Designing a minibinder for a dTTP/UTP pyrophosphatase

A tryptophan on one of its helices is the landmark of this site on a dTTP/UTP pyrophosphatase from Gammaproteobacteria. Beside it runs a strand, with an aspartate and an arginine on another helix nearby. All structures here are computed, not measured, and so is every verdict on whether a mutation strengthens, weakens or maintains binding.

Target sequence, possibly one domain of the enzyme: MNAPLILASTSPRRRTLLGQLGIDFTVADAGVDEFQLDGESPGDMTARLAREKAAAVYRRMGPHVRVLGGDTTVSIAEKALGKPRDHRDAVAMLEQLSGATHAVYSAVTLCDDRGCRSLISRTDVTFRELHADEIERYCLSGDPYDKAGGYGIQSGAAGFVTQIEGSYTGVIGLPLWQTHQLIFSLPARS

Starting binder, 66 residues: MRAFRAGGIYALVLEYDPDRPDEELDELMDRYRWAREILFSDRRMSLEEFRERAEERGIDVTVEER

Predicted complex (target, then binder):
């Protein structure tokens, strides 16, 4: 019998994705401020935040639980794109992504009484050239504002994507193959 | 650390104790960063080639095909 699993995220997307693995879990808010540190690359930030979220909840709820933390960062030209602050910011983000290939980092950390295991995926996502009117229409839809990079691949932005190399679920917010390996195939060492 | 591949996708797993002293954790994170960057720079690298490069750097890696 495995210890109860807690997802250290309030993201609806991560909750839905983890549920697709057919395991029971509960949700807890990690309460971690998501700052990029001085000199920190997008990949480093993603890995650190996933680790910090899992560790924060584990310190609060352990030692008789397992805690899964996750983080996702959209990166272009080695710069992280956060959640758009407003409509103009969302438009600017989509203009940067238009006709380009960008990287989405998605990291997970599982903590339990024997330690933590951390893992990260990188997915390259290519957008077609986007017309100004479709960018505007998409940004008025409300979809961008709770998502890193200003877009969600499962919704109106799905039609922007010409190619994905990596983990589709990682782009959404939780890389399911990697998470499955972490939970089911790589038990914690004693 | 462990590295494995299934269907051309890599998983790189770093296992660590979050309560270890800061200096030890920093060293582990540096090794993890190195491994991540090398695997992301060449998505076609075999796990055996990765293990060889890690060995040259003095980093223990267990590799598995899945």
């Amino acid at each position: 019998m495995n210890a109860p699993l807690i997802l250290a995220s309030t993201s609806p997307r991560r909750r839905t994705l983890l549920g697709q693995l057919g395991i029971d879990f509960t949700v807890a808010d990690a309460g971690v401020d998501e700052f990029q540190l001085d000199g920190e690359s997008p990949g480093d930030m993603t890995a650190r935040l996933a680790r910090e979220k899992a560790a924060a909840v584990y310190r609060r709820m352990g030692p008789h639980v397992r805690v899964l933390g996750g983080d996702t960062t959209v990166s272009i030209a080695e710069k992280a794109l956060g959640k758009p602050r407003d409509h103009r910011d969302a438009v600017a983000m989509l203009e940067q992504l238009s006709g380009a290939t960008h990287a989405v980092y998605s990291a997970v950390t599982l903590c339990d009484d024997r330690g933590c295991r951390s893992l990260i995926s990188r997915t390259d996502v290519t957008f077609r050239e986007l017309h100004a009117d479709e960018i505007e229409r998409y940004c008025l839809s409300g979809d961008p504002y709770d998502k890193a990079g200003g877009y969600g691949i499962q919704s109106g932005a799905a039609g922007f994507v010409t190619q994905i190399e990596g983990s589709y679920t990682g782009v959404i917010g939780l890389p399911l193959w990697q998470t499955h390996q972490l939970i089911f195939s790589l038990p914690a060492r004693s | 650390m462990r590295a494995f591949r299934a269907g051309g996708i890599y998983a790189l797993v770093l296992e660590y104790d979050p309560d270890r002293p800061d200096e030890e954790l920093d060293e582990l994170m540096d090794r993890y960063r190195w491994a991540r960057e090398i695997l992301f720079s060449d998505r076609r690298m075999s796990l055996e080639e990765f293990r060889e490069r890690a060995e040259e750097r003095g980093i223990d890696v267990t590799v598995e095909e899945r």

The binder lays its second strand along the target's Cys116 to Ile120, sets its first helix against Asp44, Arg51 and Ile120, and covers that tryptophan, Trp177, with its first two strands. Each round mutates the best design so far and is compared with it.

Q: What happens on mutating tyrosine 16 to isoleucine and phenylalanine 40 to valine?

A: The pair is inferior by the score. Binder Tyr16 lay against the target's Arg51 and Cys116 and hydrogen-bonded to Ser118, while Phe40 covered Tyr105 and Ile120 to Arg122. The variant cannot be placed reliably. Smaller side chains may leave these surfaces bare, but the two effects cannot be separated.

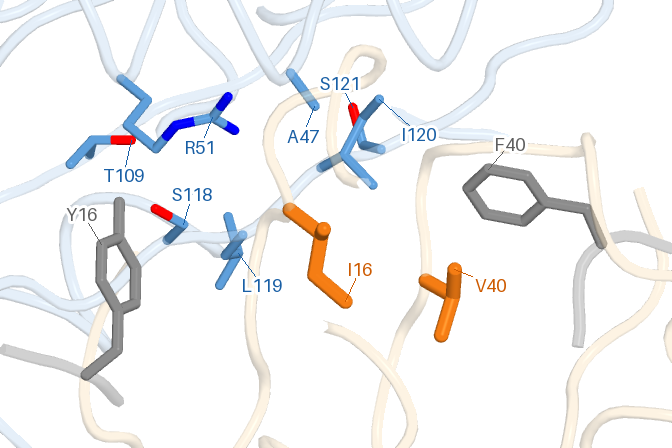
Tyrosine 16 to isoleucine and phenylalanine 40 to valine, overlaid on the earlier pose near Arg51, Ser118 and Ile120, with old side chains gray, new ones orange and target residues blue. Dashes in these pictures mark polar contacts in a single prediction; the text counts only contacts that most of the models share.

Q: How about phenylalanine 4 to tyrosine with methionine 29 to leucine?

A: By the score, this variant is inferior. Phe4, in the first strand, rested on the target's Trp177 and Gln181, and Met29, in the helix, on Arg51. Both mutations are chemically mild, yet the binding mode becomes uncertain, and either could be responsible.

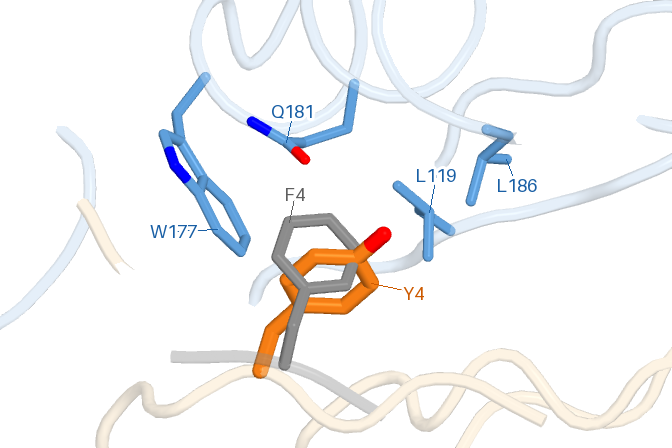
Phenylalanine 4 to tyrosine, with target Trp177, Gln181 and Leu186.

Q: And aspartate 17 to leucine with phenylalanine 40 to leucine?

A: The score rates this inferior. Asp17, in a loop, had no lasting contact, whereas Phe40 touched four target residues. No dependable pose emerges. Losing the broad ring is a plausible cause, although the loop mutation may also contribute.

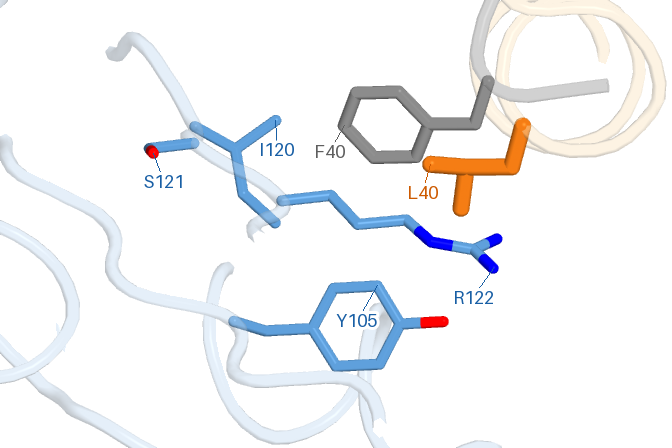
Phenylalanine 40 to leucine, with target Tyr105, Ile120 and Arg122.

Q: What does arginine 36 to glutamate do?

A: It gives an inferior score. From the binder's helix, Arg36 formed a salt bridge with the target's Asp44 and leaned on Ile120. Glutamate would put like charges together, which probably explains why the complex is no longer well defined.

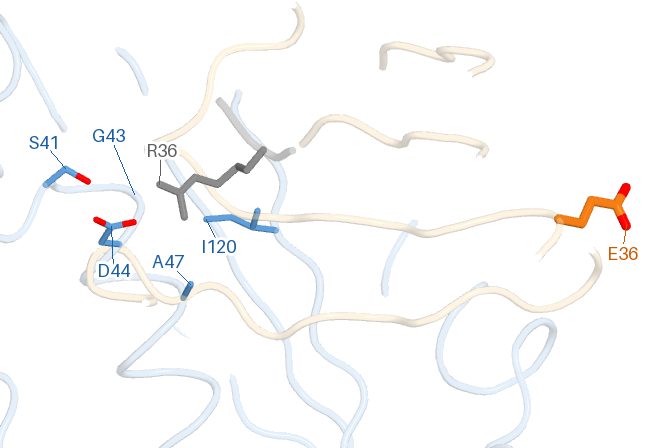
Arginine 36 to glutamate, overlaid on the earlier pose near target Asp44 and Ile120.

Q: How does glutamate 15 to asparagine fare?

A: It is inferior by the score. Glu15, in the second strand, lay against the target's Arg117. Asparagine is shorter and neutral, perhaps a poorer partner for arginine, and the binder finds no convincing position.

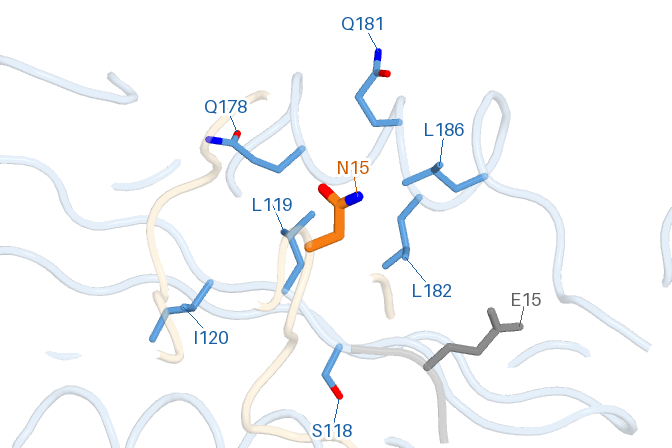
Glutamate 15 to asparagine, overlaid on the earlier pose, with target Ser118, Leu119 and Leu186.

Q: What follows from phenylalanine 4 to valine?

A: The score marks it inferior. The ring that covered the target's Trp177 and Gln181 is gone, and the placement becomes doubtful. In this sequence, valine may be too small to replace that contact.

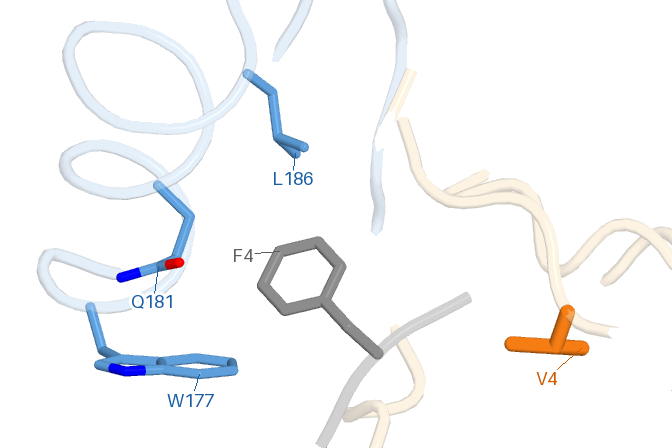
Phenylalanine 4 to valine, overlaid on the earlier pose near target Trp177 and Gln181.

Q: What of leucine 12 to isoleucine?

A: This too is inferior by the score, with no reliable pose. Leu12, in the second strand, only grazed the target's Ser118 to Ile120, so its contacts do not explain the loss.

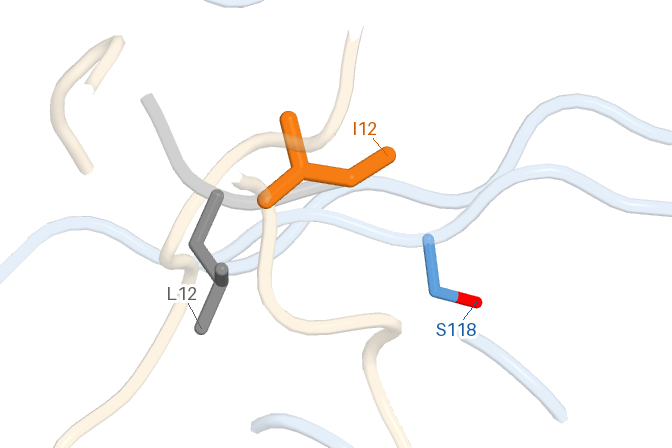
Leucine 12 to isoleucine, overlaid on the earlier pose beside target Ser118.

Q: What about glutamate 15 to aspartate?

A: Aspartate scores as inferior, and the pose is again unresolved. It keeps the charge but, like asparagine, is one carbon shorter. Reaching the target's Arg117 may therefore require glutamate's length.

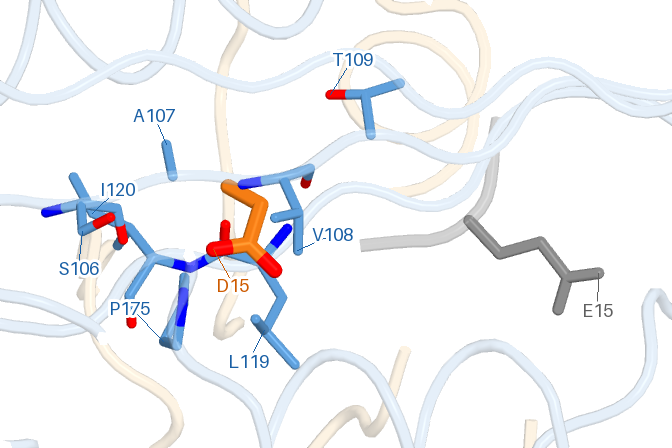
Glutamate 15 to aspartate, overlaid on the earlier pose, with target Thr109, Leu119 and Ile120.

Q: How does isoleucine 9 to glutamine turn out?

A: It is superior by the score and is carried forward. Both side chains sit on the target's Trp177 from the second strand. Elsewhere, binder Leu14 settles against Ser118 and Tyr16 loses its hydrogen bond to that serine. Glutamine may suit a partly exposed ring by packing against it while offering water a polar tip.

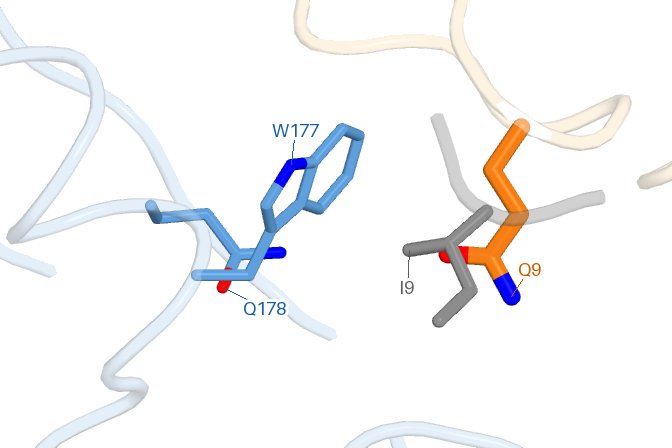
Isoleucine 9 to glutamine, with target Trp177 and Gln178.

Q: What comes of arginine 33 to tryptophan with arginine 36 to lysine?

A: The combination is far inferior by the score. Both helix arginines formed salt bridges with the target's Asp44. Tryptophan removes one charge and lysine shortens the other side chain. The pose becomes unreliable, possibly from weakening that pairing, though neither mutation is isolated.

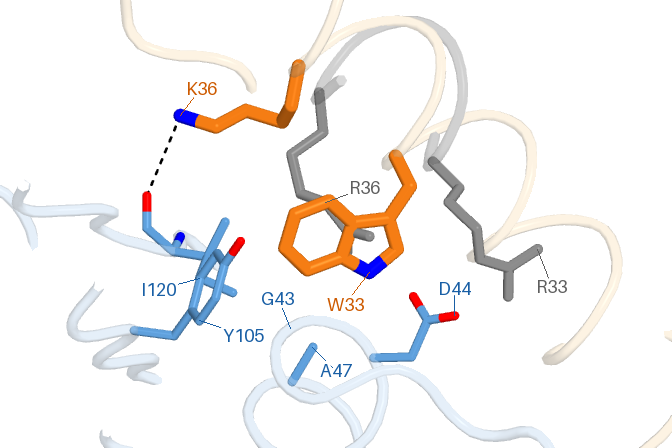
Arginine 33 to tryptophan and arginine 36 to lysine, with target Asp44, Ala47 and Ile120.

Q: And tyrosine 32 to phenylalanine?

A: The score finds it far inferior, and no clear complex results. Tyr32, in the helix, now only brushes the target's Ser118 to Ile120, but in the starting design it hydrogen-bonded to the Ile120 backbone. The smaller, wholly nonpolar ring may fit this spot less well.

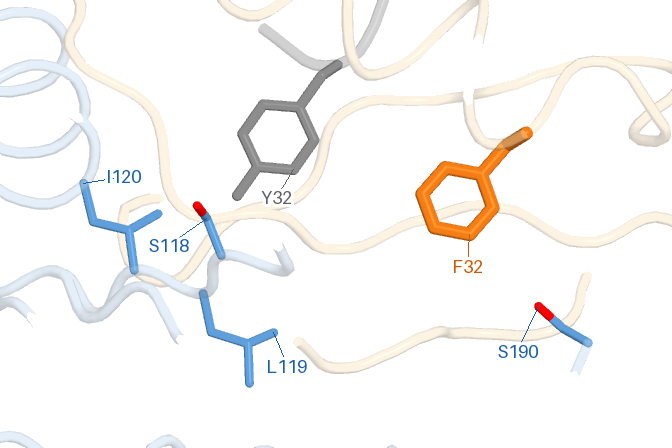
Tyrosine 32 to phenylalanine, overlaid on the earlier pose near target Ser118 to Ile120.

Q: What happens with alanine 6 to phenylalanine?

A: It is far inferior by the score. Ala6, in the first strand, made only slight contact with the target's Trp177. With phenylalanine the placement is uncertain, perhaps because there is no room for a ring.

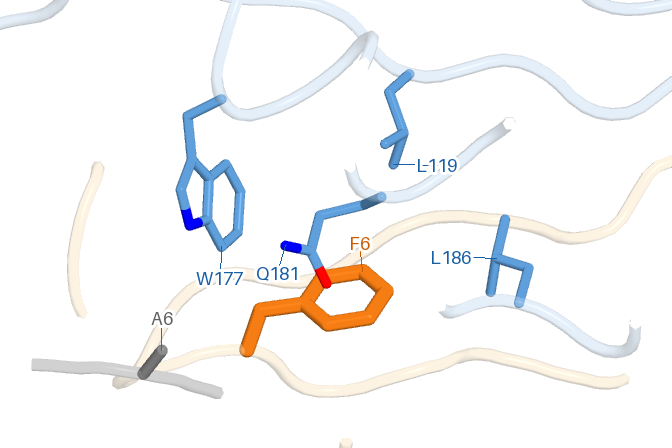
Alanine 6 to phenylalanine, with target Leu119, Trp177 and Gln181.

Q: What does leucine 14 to valine bring?

A: The score is about level, so Leu14 stays. Valine keeps the backbone hydrogen bond to the target's Ser118 but loses the side-chain packing. Binder Tyr16 regains its bond to Ser118, while Arg66 loses one to the Ser185 backbone. The backbone pairing seems to matter most here.

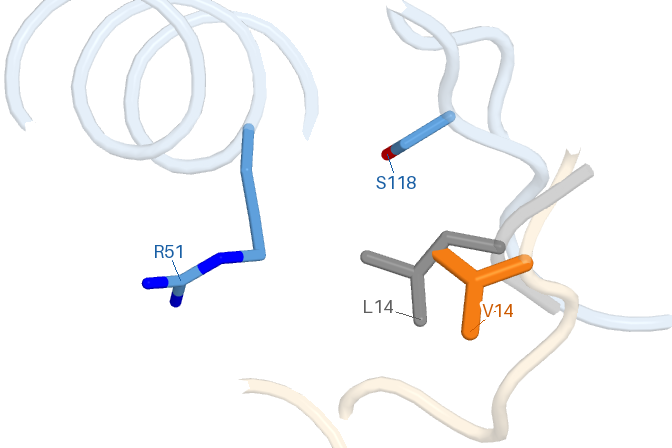
Leucine 14 to valine, with target Arg51 and Ser118.

Q: How about tyrosine 32 to tryptophan?

A: By the score it is far superior, and it becomes the best design so far. Where tyrosine skimmed the surface, tryptophan presses on the target's Ala47, Leu119 and Ile120, although binder Arg66 loses its bond to the Ser185 backbone. The larger ring probably fills space between the target's helix and strand that tyrosine and phenylalanine leave open.

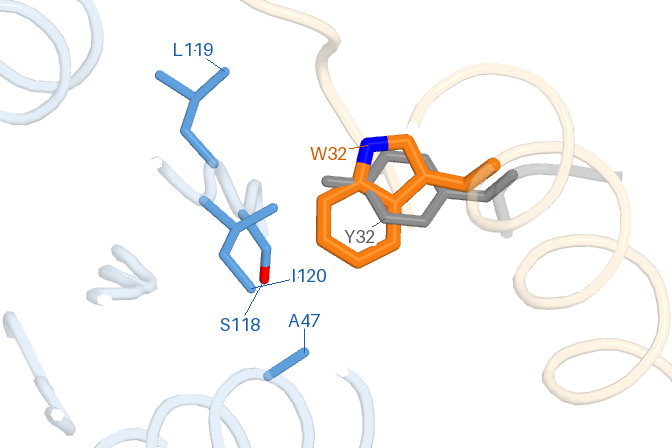
Tyrosine 32 to tryptophan, with target Ala47, Leu119 and Ile120.

Q: What results from leucine 12 to lysine?

A: A far inferior score. Like leucine, lysine scarcely meets the target's strand, but binder Phe40 loses contact with Tyr105. Since isoleucine also did poorly, leucine's particular shape may support the binder's own packing.

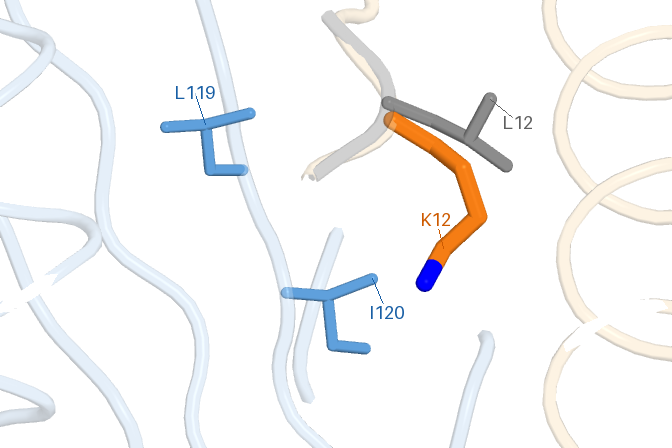
Leucine 12 to lysine, with target Leu119 and Ile120.

Q: And isoleucine 38 to valine?

A: The two are comparable by the score, and Ile38 remains. Neither side chain at this helix position makes steady contact with the target, so losing one carbon seems to matter little.

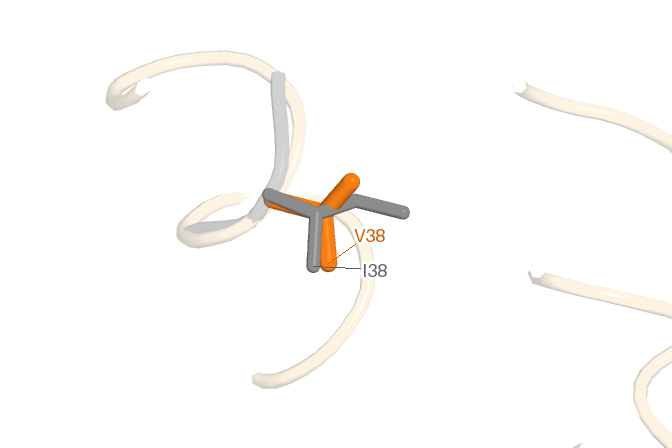
Isoleucine 38 to valine, with no target residue close enough to draw.

Q: How does proline 18 to valine fare?

A: It is roughly equivalent by the score and is not adopted. Pro18, in a loop, touched the target's Gly115 and Cys116. Valine meets Ala55, Tyr58 and Cys116, and its backbone hydrogen-bonds to Arg59. These extra contacts bring no clear gain in predicted binding.

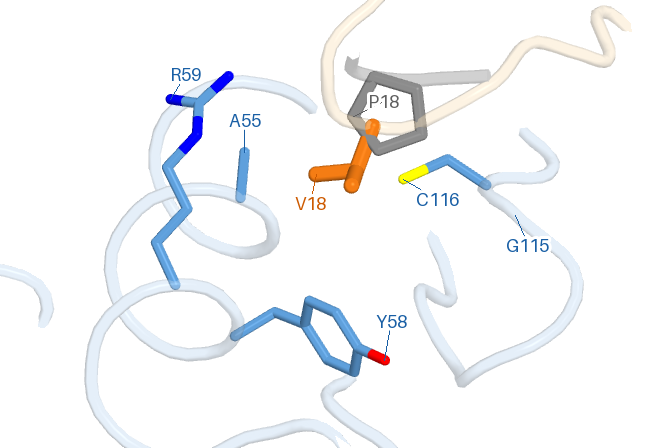
Proline 18 to valine, with target Ala55, Tyr58, Arg59 and Cys116.

Q: What about phenylalanine 4 to valine with methionine 29 to leucine?

A: The pair is superior by the score and is kept. Phe4 by now rests on the target's Leu186, and valine preserves that contact, as Leu29 does with Arg51. Binder Ala11 gains contact with Leu119, and Arg66 a hydrogen bond to Gln181. Neither mutation can take sole credit. Both appeared in inferior variants earlier, so their value may depend on Gln9, Trp32 or each other.

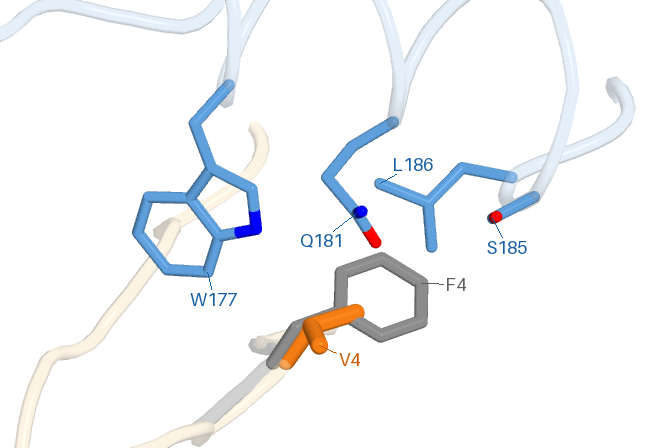
Phenylalanine 4 to valine, with target Trp177, Gln181 and Leu186.

The best design overall carries Val4, Gln9, Leu29 and Trp32. It is far superior to the start by the score, with a confidently predicted interface.

Final sequence: MRAVRAGGQYALVLEYDPDRPDEELDELLDRWRWAREILFSDRRMSLEEFRERAEERGIDVTVEER

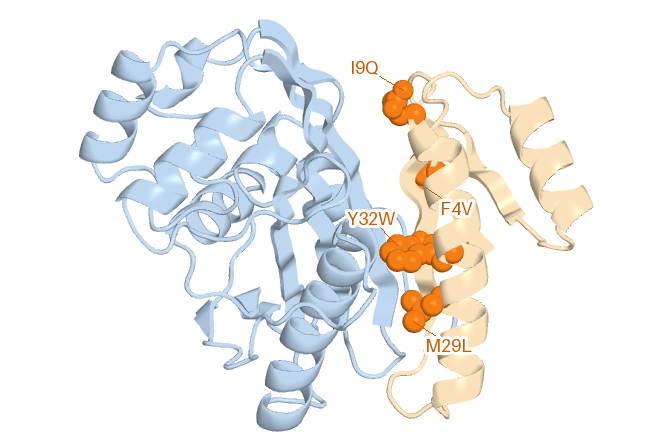
The final complex, with the target pale blue, the binder pale orange and the mutated side chains as orange spheres.

Q: What does this target want from a binder?

A: The predictions favor a strand whose backbone, at binder positions 14 and 16, pairs with the target's Ser118 and Cys116. Beside it, tryptophan at binder position 32 packs against Ala47, Leu119 and Ile120, and gives the clearest single gain. The target's Trp177 is best met by glutamine at position 9, along with a small Ala11.

They also favor arginines at binder positions 33 and 36 facing the target's Asp44, and a full-length glutamate at 15, which finally touches Arg117 and forms a salt bridge with Arg189. The aromatic Tyr16 and Phe40 appear worth keeping, though they were mutated only in pairs. Val4 and Leu29 suit the target's Leu186 and Arg51 once Gln9 and Trp32 are present.

The predictions argue against negative charge at binder position 36, shorter side chains at 15, phenylalanine at 6 or 32, and isoleucine or lysine at 12. Positions 14, 18 and 38 each accept valine with little change.